Engineer: The target is a helicase superfamily 3 single-stranded DNA/RNA virus domain-containing protein from unclassified Methanocaldococcus.

Target sequence: MDYITLINYIKRNYSSKFLTDSQKEAYNKLKKFLLFDNVVNLYGKSGVGKTFLGWVFAKDNNFIYFKTEEEFKKYKTTRKMNVIIDNGELNDGRNIRRLISLKANKAIYISKGETLDYSVKLTLNWRDVEHVLENISPIIEKNKNIYIDNFFDSDLNLWKVFKVMTYGY

Starting minibinder: GREEELARLRAQVEKHPQLGMHYAIIKAYARMQSAAESDEERARLERQVESLIDQLEAKLAQQ

In silico complex, binder last:
Amino acid sequence: MDYITLINYIKRNYSSKFLTDSQKEAYNKLKKFLLFDNVVNLYGKSGVGKTFLGWVFAKDNNFIYFKTEEEFKKYKTTRKMNVIIDNGELNDGRNIRRLISLKANKAIYISKGETLDYSVKLTLNWRDVEHVLENISPIIEKNKNIYIDNFFDSDLNLWKVFKVMTYGY
Amino acid sequence: GREEELARLRAQVEKHPQLGMHYAIIKAYARMQSAAESDEERARLERQVESLIDQLEAKLAQQ
């Protein structure tokens, strides 16, 4: 299995049933917070699964997902939309709301740090990793020798997990 | 057997969460071994699981 095959499998098979418990909790908090504010934030470190959660939320709730702020700005529309903006770089709530007001009704702004009053933190624990491995088990290559060195003793990161599962180290 | 071994390792990983990813990978391969369609595949997976367990136990001994 190569890395492209793994990513394509994930893109083809995303649904709410594959969310980790941490992602399910964040998903439910996002839904609740959107009852109180039209613009909410999802944040967390790189590799904790924010993008996958964004894809699932967009699919389930009929939001339009944008990989970047630039994609959102360039998208032409005659009607306001519900949107998810991934890889957010703004850190000031006024600037975020100004960006959103261009053409969105409800928005989830995804970033590394907390940026809004209604923010949901996504984390990754080892039990979440166990669940992710179960979700991708149909495409895990069984013949590849696996060696796990000490670099897994640090911050949990799905990119590191996928590296081991694709390259064996 | 194996179920008892995995339960023991899980209990130790609860005390050392930094090793949780290593345990999660072991469990994924053990599940694949149980679902293996051929004796040859099952034997290869068994050797991989044993190697990964040995690696985890060595790390636990350093704790």
């Amino acid at each position: 299995m190569d890395y492209i095959t793994l990513i394509n499998y994930i893109k083809r098979n995303y649904s709410s049933k594959f969310l980790t418990d941490s992602q399910k909790e964040a998903y439910n908090k996002l839904k609740k917070f959107l009852l109180f504010d039209n613009v909410v934030n999802l944040y967390g470190k790189s590799g904790v699964g924010k993008t996958f959660l964004g894809w699932v939320f967009a699919k389930d709730n009929n939001f339009i997902y944008f990989k970047t702020e630039e994609e959102f700005k360039k998208y032409k529309t005659t009607r306001k939309m519900n949107v998810i903006i991934d890889n957010g770089e703004l850190n000031d709530g006024r600037n975020i709301r100004r960006l959103i007001s261009l053409k969105a009704n409800k928005a989830i702004y995804i970033s590394k740090g907390e940026t809004l009053d209604y923010s949901v933190k996504l984390t990754l624990n080892w039990r979440d990793v166990e669940h992710v491995l179960e979700n991708i088990s149909p495409i895990i290559e069984k013949n590849k020798n696996i060696y796990i060195d000490n670099f897994f003793d640090s911050d949990l990161n799905l990119w590191k997990v996928f590296k081991v599962m694709t390259y064996g180290y | 057997g194996r179920e008892e071994e995995l339960a023991r390792l899980r209990a130790q990983v609860e005390k050392h969460p930094q090793l949780g990813m290593h345990y999660a990978i072991i469990k994924a391969y053990a599940r694949m071994q149980s679902a293996a369609e051929s004796d040859e595949e099952r034997a290869r997976l068994e050797r991989q699981v044993e190697s990964l367990i040995d690696q985890l136990e060595a790390k636990l001994a350093q704790q």

Analyst: All structures and binding outcomes here are model predictions, with nothing measured.

Engineer: What does A28I/E41D do to the binder?

Analyst: The model rates it more likely to bind, making it the current lead. On binder helix 2, A28 touches only target L133, while isoleucine also reaches E134, S137 and I140. On helix 3, D41 keeps the salt bridge to target K142. Fuller packing may explain the gain, though the changes arrive together.

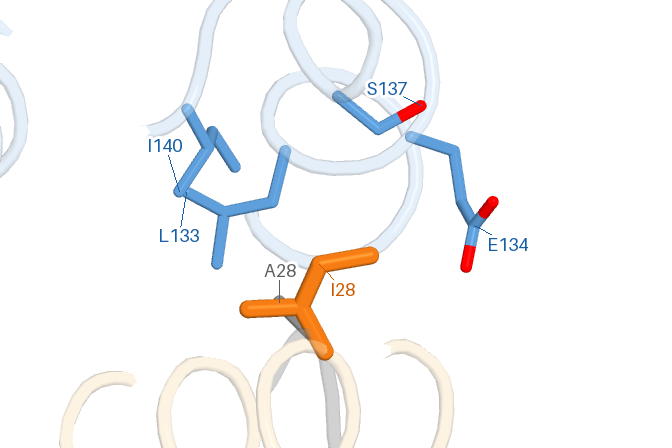
A28I beside target L133, E134, S137 and I140, with the old side chain gray, the new orange and the target blue. The close-ups each come from a single predicted structure, whose polar contacts are dashed; the text counts only contacts that most of the models share.

Engineer: And M21W/Y23H/K27N, all on helix 2?

Analyst: Far less likely to bind, by the model, which cannot place it reliably. In the lead, M21 touches target K160 and V161, Y23 rests on W126, and K27 pairs with E130. Asparagine gives up that charge pairing, and tryptophan may crowd its site.

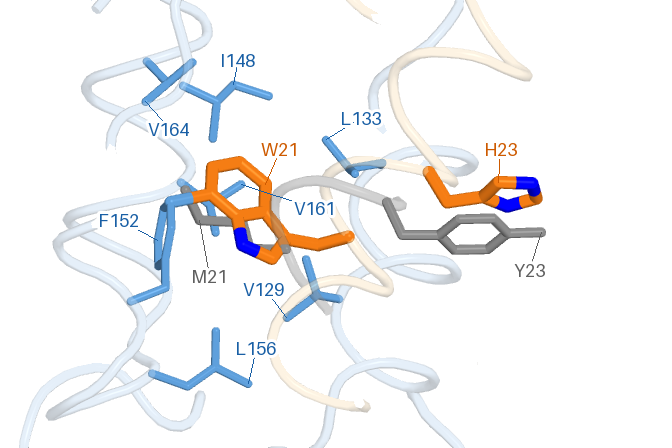
M21W and Y23H, with target residues including V129, F152 and V161.

Engineer: How about M21F/L45K?

Analyst: It is predicted to be less likely to bind. Phenylalanine finds a greasy patch of target V129, F151, V161 and V164, but binder I28 loses S137 and I140. Lysine replaces the leucine against target K142, so repulsion between like charges may contribute.

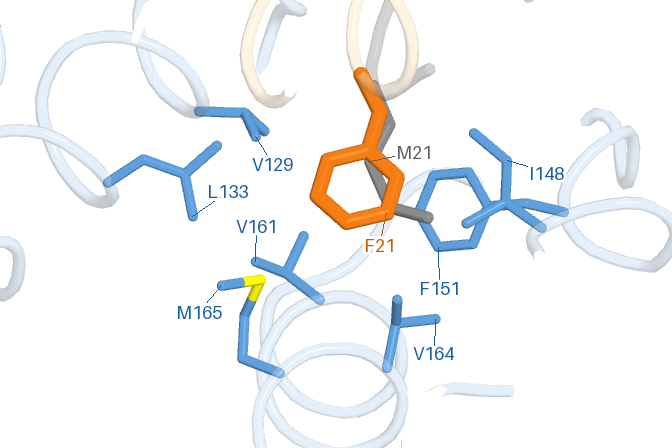
M21F near target V129, F151, V161 and V164.

Engineer: What happens with A24W/Y29T?

Analyst: Modelled binding becomes far less likely, with no dependable pose. The lead's A24 lies against target V129 and E130, where tryptophan may not fit. Threonine is probably too short to cover target I140, I146 and M165 as Y29 does.

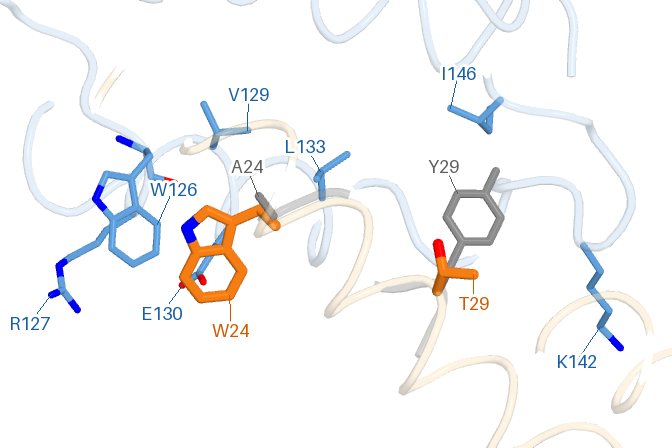
A24W/Y29T laid onto the lead's pose, near target V129, E130 and I146.

Engineer: Next is E14V/L52F.

Analyst: The model finds this mutant far less likely to bind and settles on no placement. Valine cannot make the salt bridge from helix 1 to target R127. Phenylalanine may also suit target I146 and I148 less well than leucine.

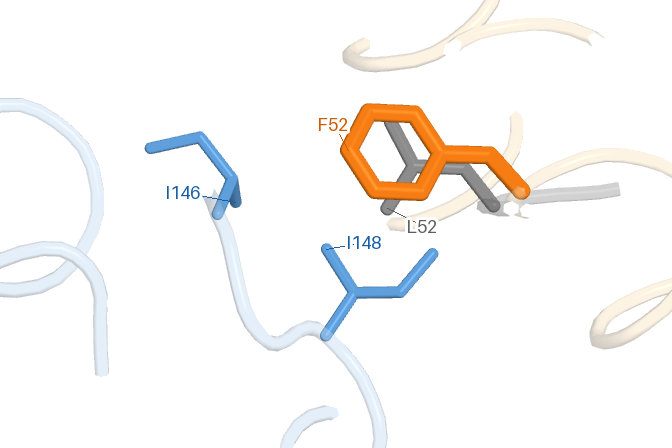
L52F beside target I146 and I148.

Engineer: What about Y29M/D54A?

Analyst: This one is more likely to bind, by the model, and becomes the lead. The pose shifts: methionine touches target I148 instead of I140, I146 and M165, while binder H22 and I25 pick up F151. Position 54 has no lasting target contact either way, though alanine generally favors helices. Neither change can take sole credit.

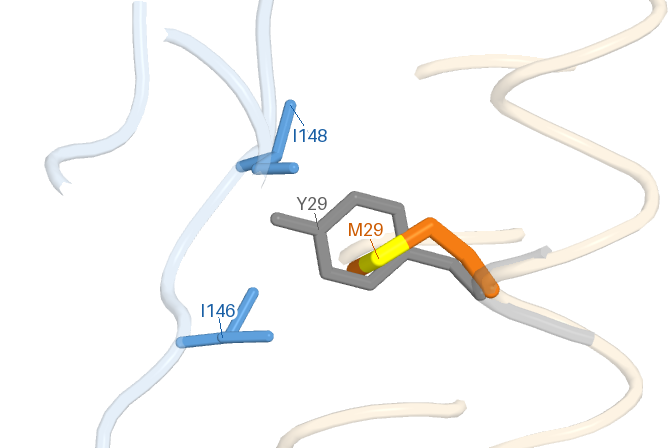
Y29M near target I146 and I148, with the old binder laid onto the new pose.

Engineer: And M21A/E50D on that background?

Analyst: It is about as likely to bind in the prediction, so the lead stays. Alanine keeps target F151 but gives up L156 and V161, and the pose moves, taking binder M29 off I148. Position 50 makes no steady contact. The long side chain at 21 seems dispensable here.

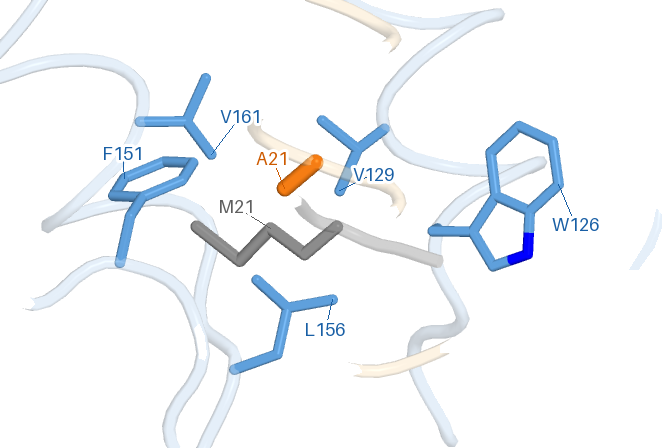
M21A near target F151, L156 and V161.

Engineer: What about M21A/M29Y/E50D?

Analyst: The model judges it more likely to bind, and all three changes carry forward. In a shifted pose, A21 meets target V129 and F152, and Y29 regains I140, I146 and M165. Only position 29 differs from the previous mutant, so tyrosine beats methionine in this background, probably by covering that hydrophobic patch.

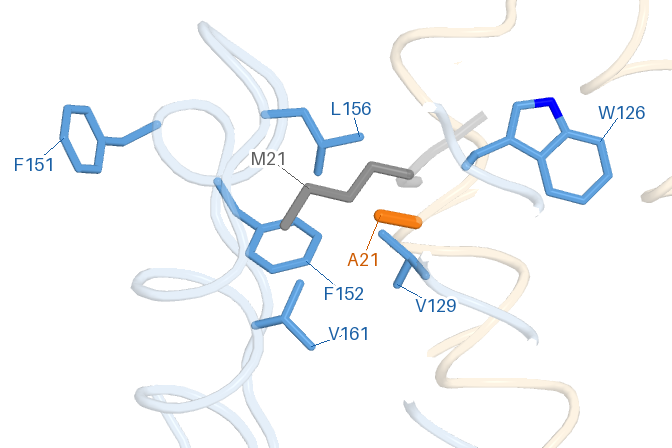
M21A near target V129, F151 and F152.

Engineer: How does A21I/Y23V fare?

Analyst: Its predicted chance of binding drops sharply. Isoleucine adds target F151, L156 and V161, but valine loses tyrosine's hold on W126. Binder V13 also leaves W126, and E14 loses its bridge to R127. Extra packing at 21 apparently cannot offset loosening this end of the interface.

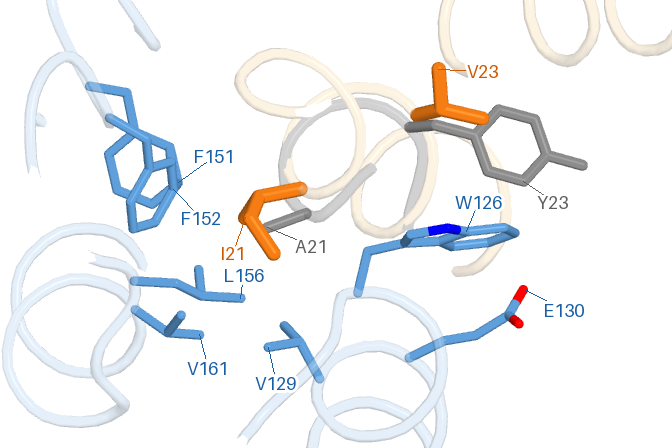
A21I/Y23V near target W126, V129, F152 and V161.

Engineer: And A21E/D41E?

Analyst: Far less likely to bind, says the model, with no trustworthy pose. Glutamate at 41 pairs with target K142 in the starting design, so suspicion falls on position 21, where a charge would face the nonpolar target V129 and F152.

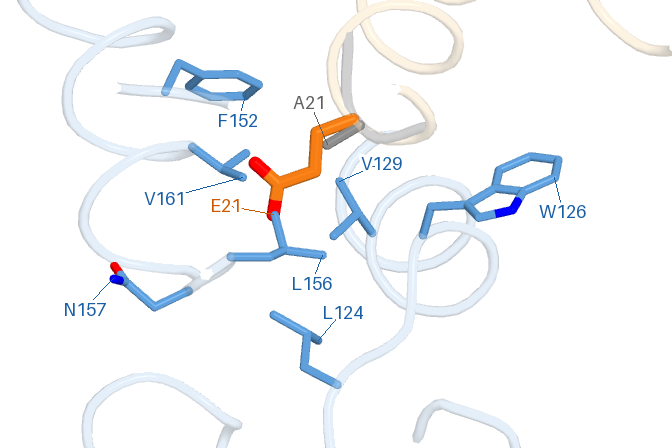
A21E laid onto the lead's pose, near target V129, F152 and L156.

Engineer: What does K27Y/L52F do?

Analyst: It leaves the binder far less likely to bind in the model. Tyrosine touches target E130 but cannot replace lysine's salt bridge. F52 touches target I146 and I148 just as leucine does, so the contacts show no fault there, although both mutants carrying it fare poorly.

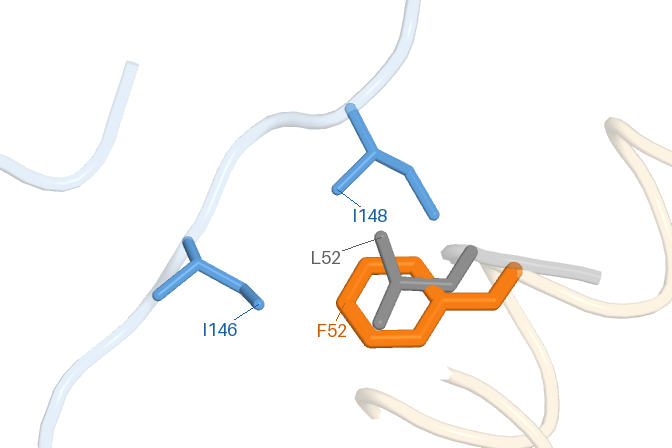
L52F against target I146 and I148.

Engineer: Then R10M/L45A?

Analyst: The model makes binding much less likely. Methionine stays on target W126 and removes a positive charge near R127, but sacrifices the bridge to E130. Alanine no longer reaches target K142 as L45 does. Weakening both ends of the interface probably outweighs any relief from repulsion.

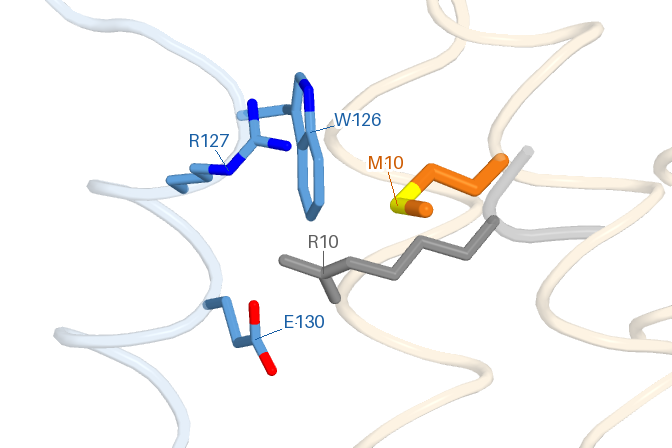
R10M beside target W126, R127 and E130.

Engineer: What about P17K/Q55V?

Analyst: It comes out far less likely to bind, and the model's placement is uncertain. The lead's P17 only grazes target W126, though proline may help shape the start of helix 2. Q55 rests on target Y147 and hydrogen-bonds to the I148 backbone, which valine's side chain cannot do.

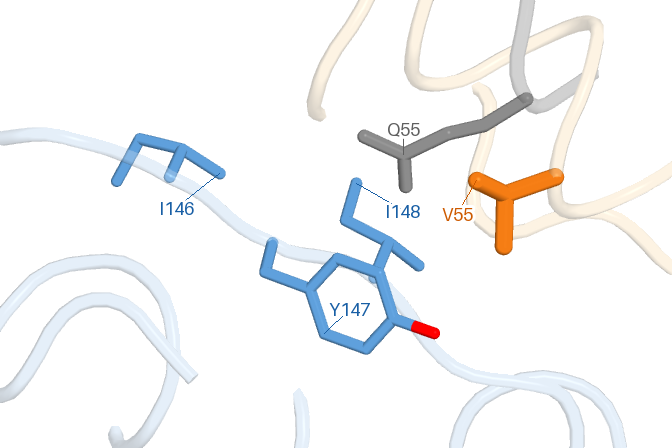
Q55V laid onto the lead's pose, beside target I146, Y147 and I148.

Engineer: And A21E/I25T?

Analyst: By the model, it is far less likely to bind and lacks a convincing pose. A21 and I25 both touch target F152, with I25 also covering I148 and M165. A charge and a smaller, polar side chain probably suit this oily surface badly.

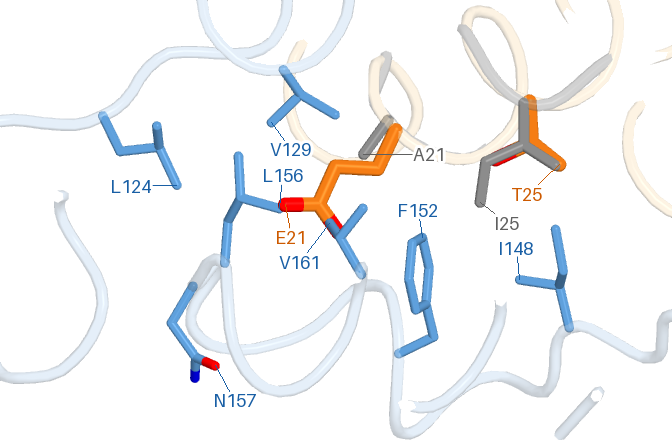
A21E/I25T laid onto the lead's pose, near target V129, I148 and F152.

Engineer: How about H22F/A24V/I25F?

Analyst: Binding is much less likely in the prediction. Position 22 trades target I148 for F151, and V24 reaches W126 and L133 as well as E130. F25 leaves I148 and F152 for L133, F151 and V161, keeping M165. Binder A21 loses V129 and F152, suggesting that the added bulk unseats helix 2.

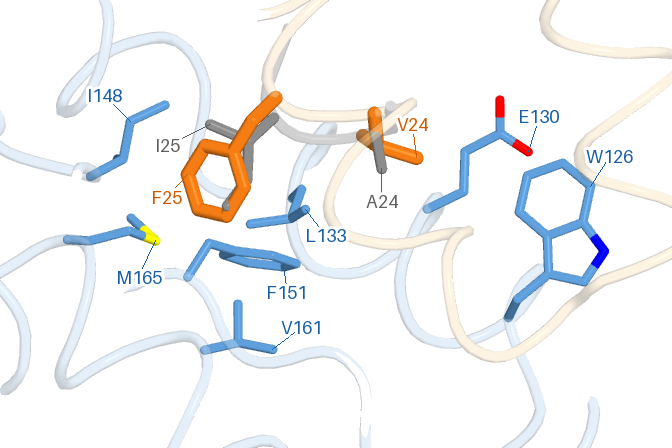
I25F and A24V among target W126, E130, L133, F151 and M165.

Engineer: And I28Y/Y29W/D41W?

Analyst: The model considers it far less likely to bind. Y28 gains a hydrogen bond to target S137, and W29 swaps I140 for K142. W41 lies against target K142 and N143 but forfeits the salt bridge. Farther away, binder R10 loses its bridge to E130 and V13 leaves W126, so the large rings may disturb the whole fit.

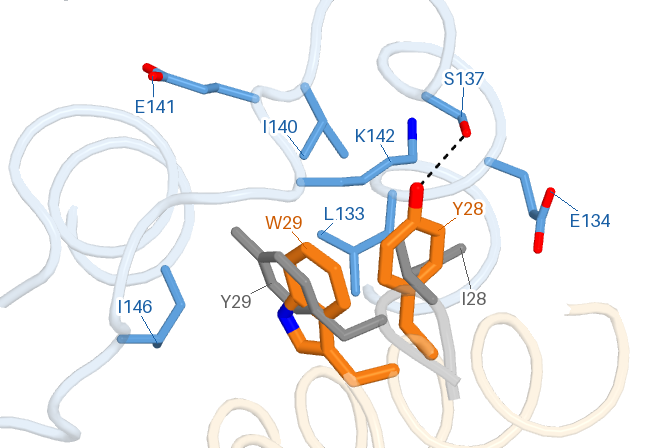
Y29W and I28Y near target L133, S137, I140, K142 and I146.

Engineer: Which design comes out best overall?

Analyst: The current lead, carrying M21A/A28I/E41D/E50D/D54A, with Y29 restored. The model rates it far more likely to bind than the start and is confident in its interface.

Final sequence: GREEELARLRAQVEKHPQLGAHYAIIKIYARMQSAAESDEDRARLERQVDSLIAQLEAKLAQQ

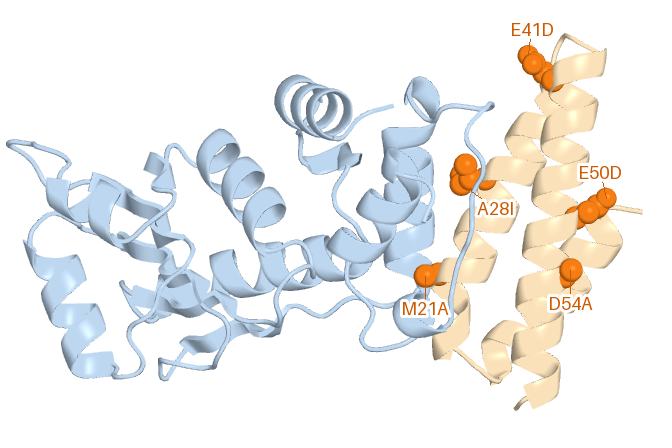
The final complex, with the target pale blue, the binder pale orange and side chains that differ from the start as orange spheres.

Engineer: So what does this target want from a binder?

Analyst: The predictions favor a closely fitted, largely hydrophobic helix 2. That means small alanines at binder positions 21 and 24, I25 against target I148, F152 and M165, I28 against L133, and Y29 over I140, I146 and M165. Binder V13 and Y23 cover target W126, while L45 packs against K142 and L52 against I146 and I148.

Around that core, they favor complementary charges: binder R10 and K27 for target E130, E14 for R127, R31 for E134, an acid at 41 for K142, and K59 for D153. Binder Q48 and Q55 supply hydrogen bonds to the backbone of the target's loop.

They disfavor charge at binder position 21, lysine at 45, large rings at 24, 25, 28 or 52, and the loss of salt bridges or W126 packing. Those warnings come from combined changes, so blame on any single residue remains an inference.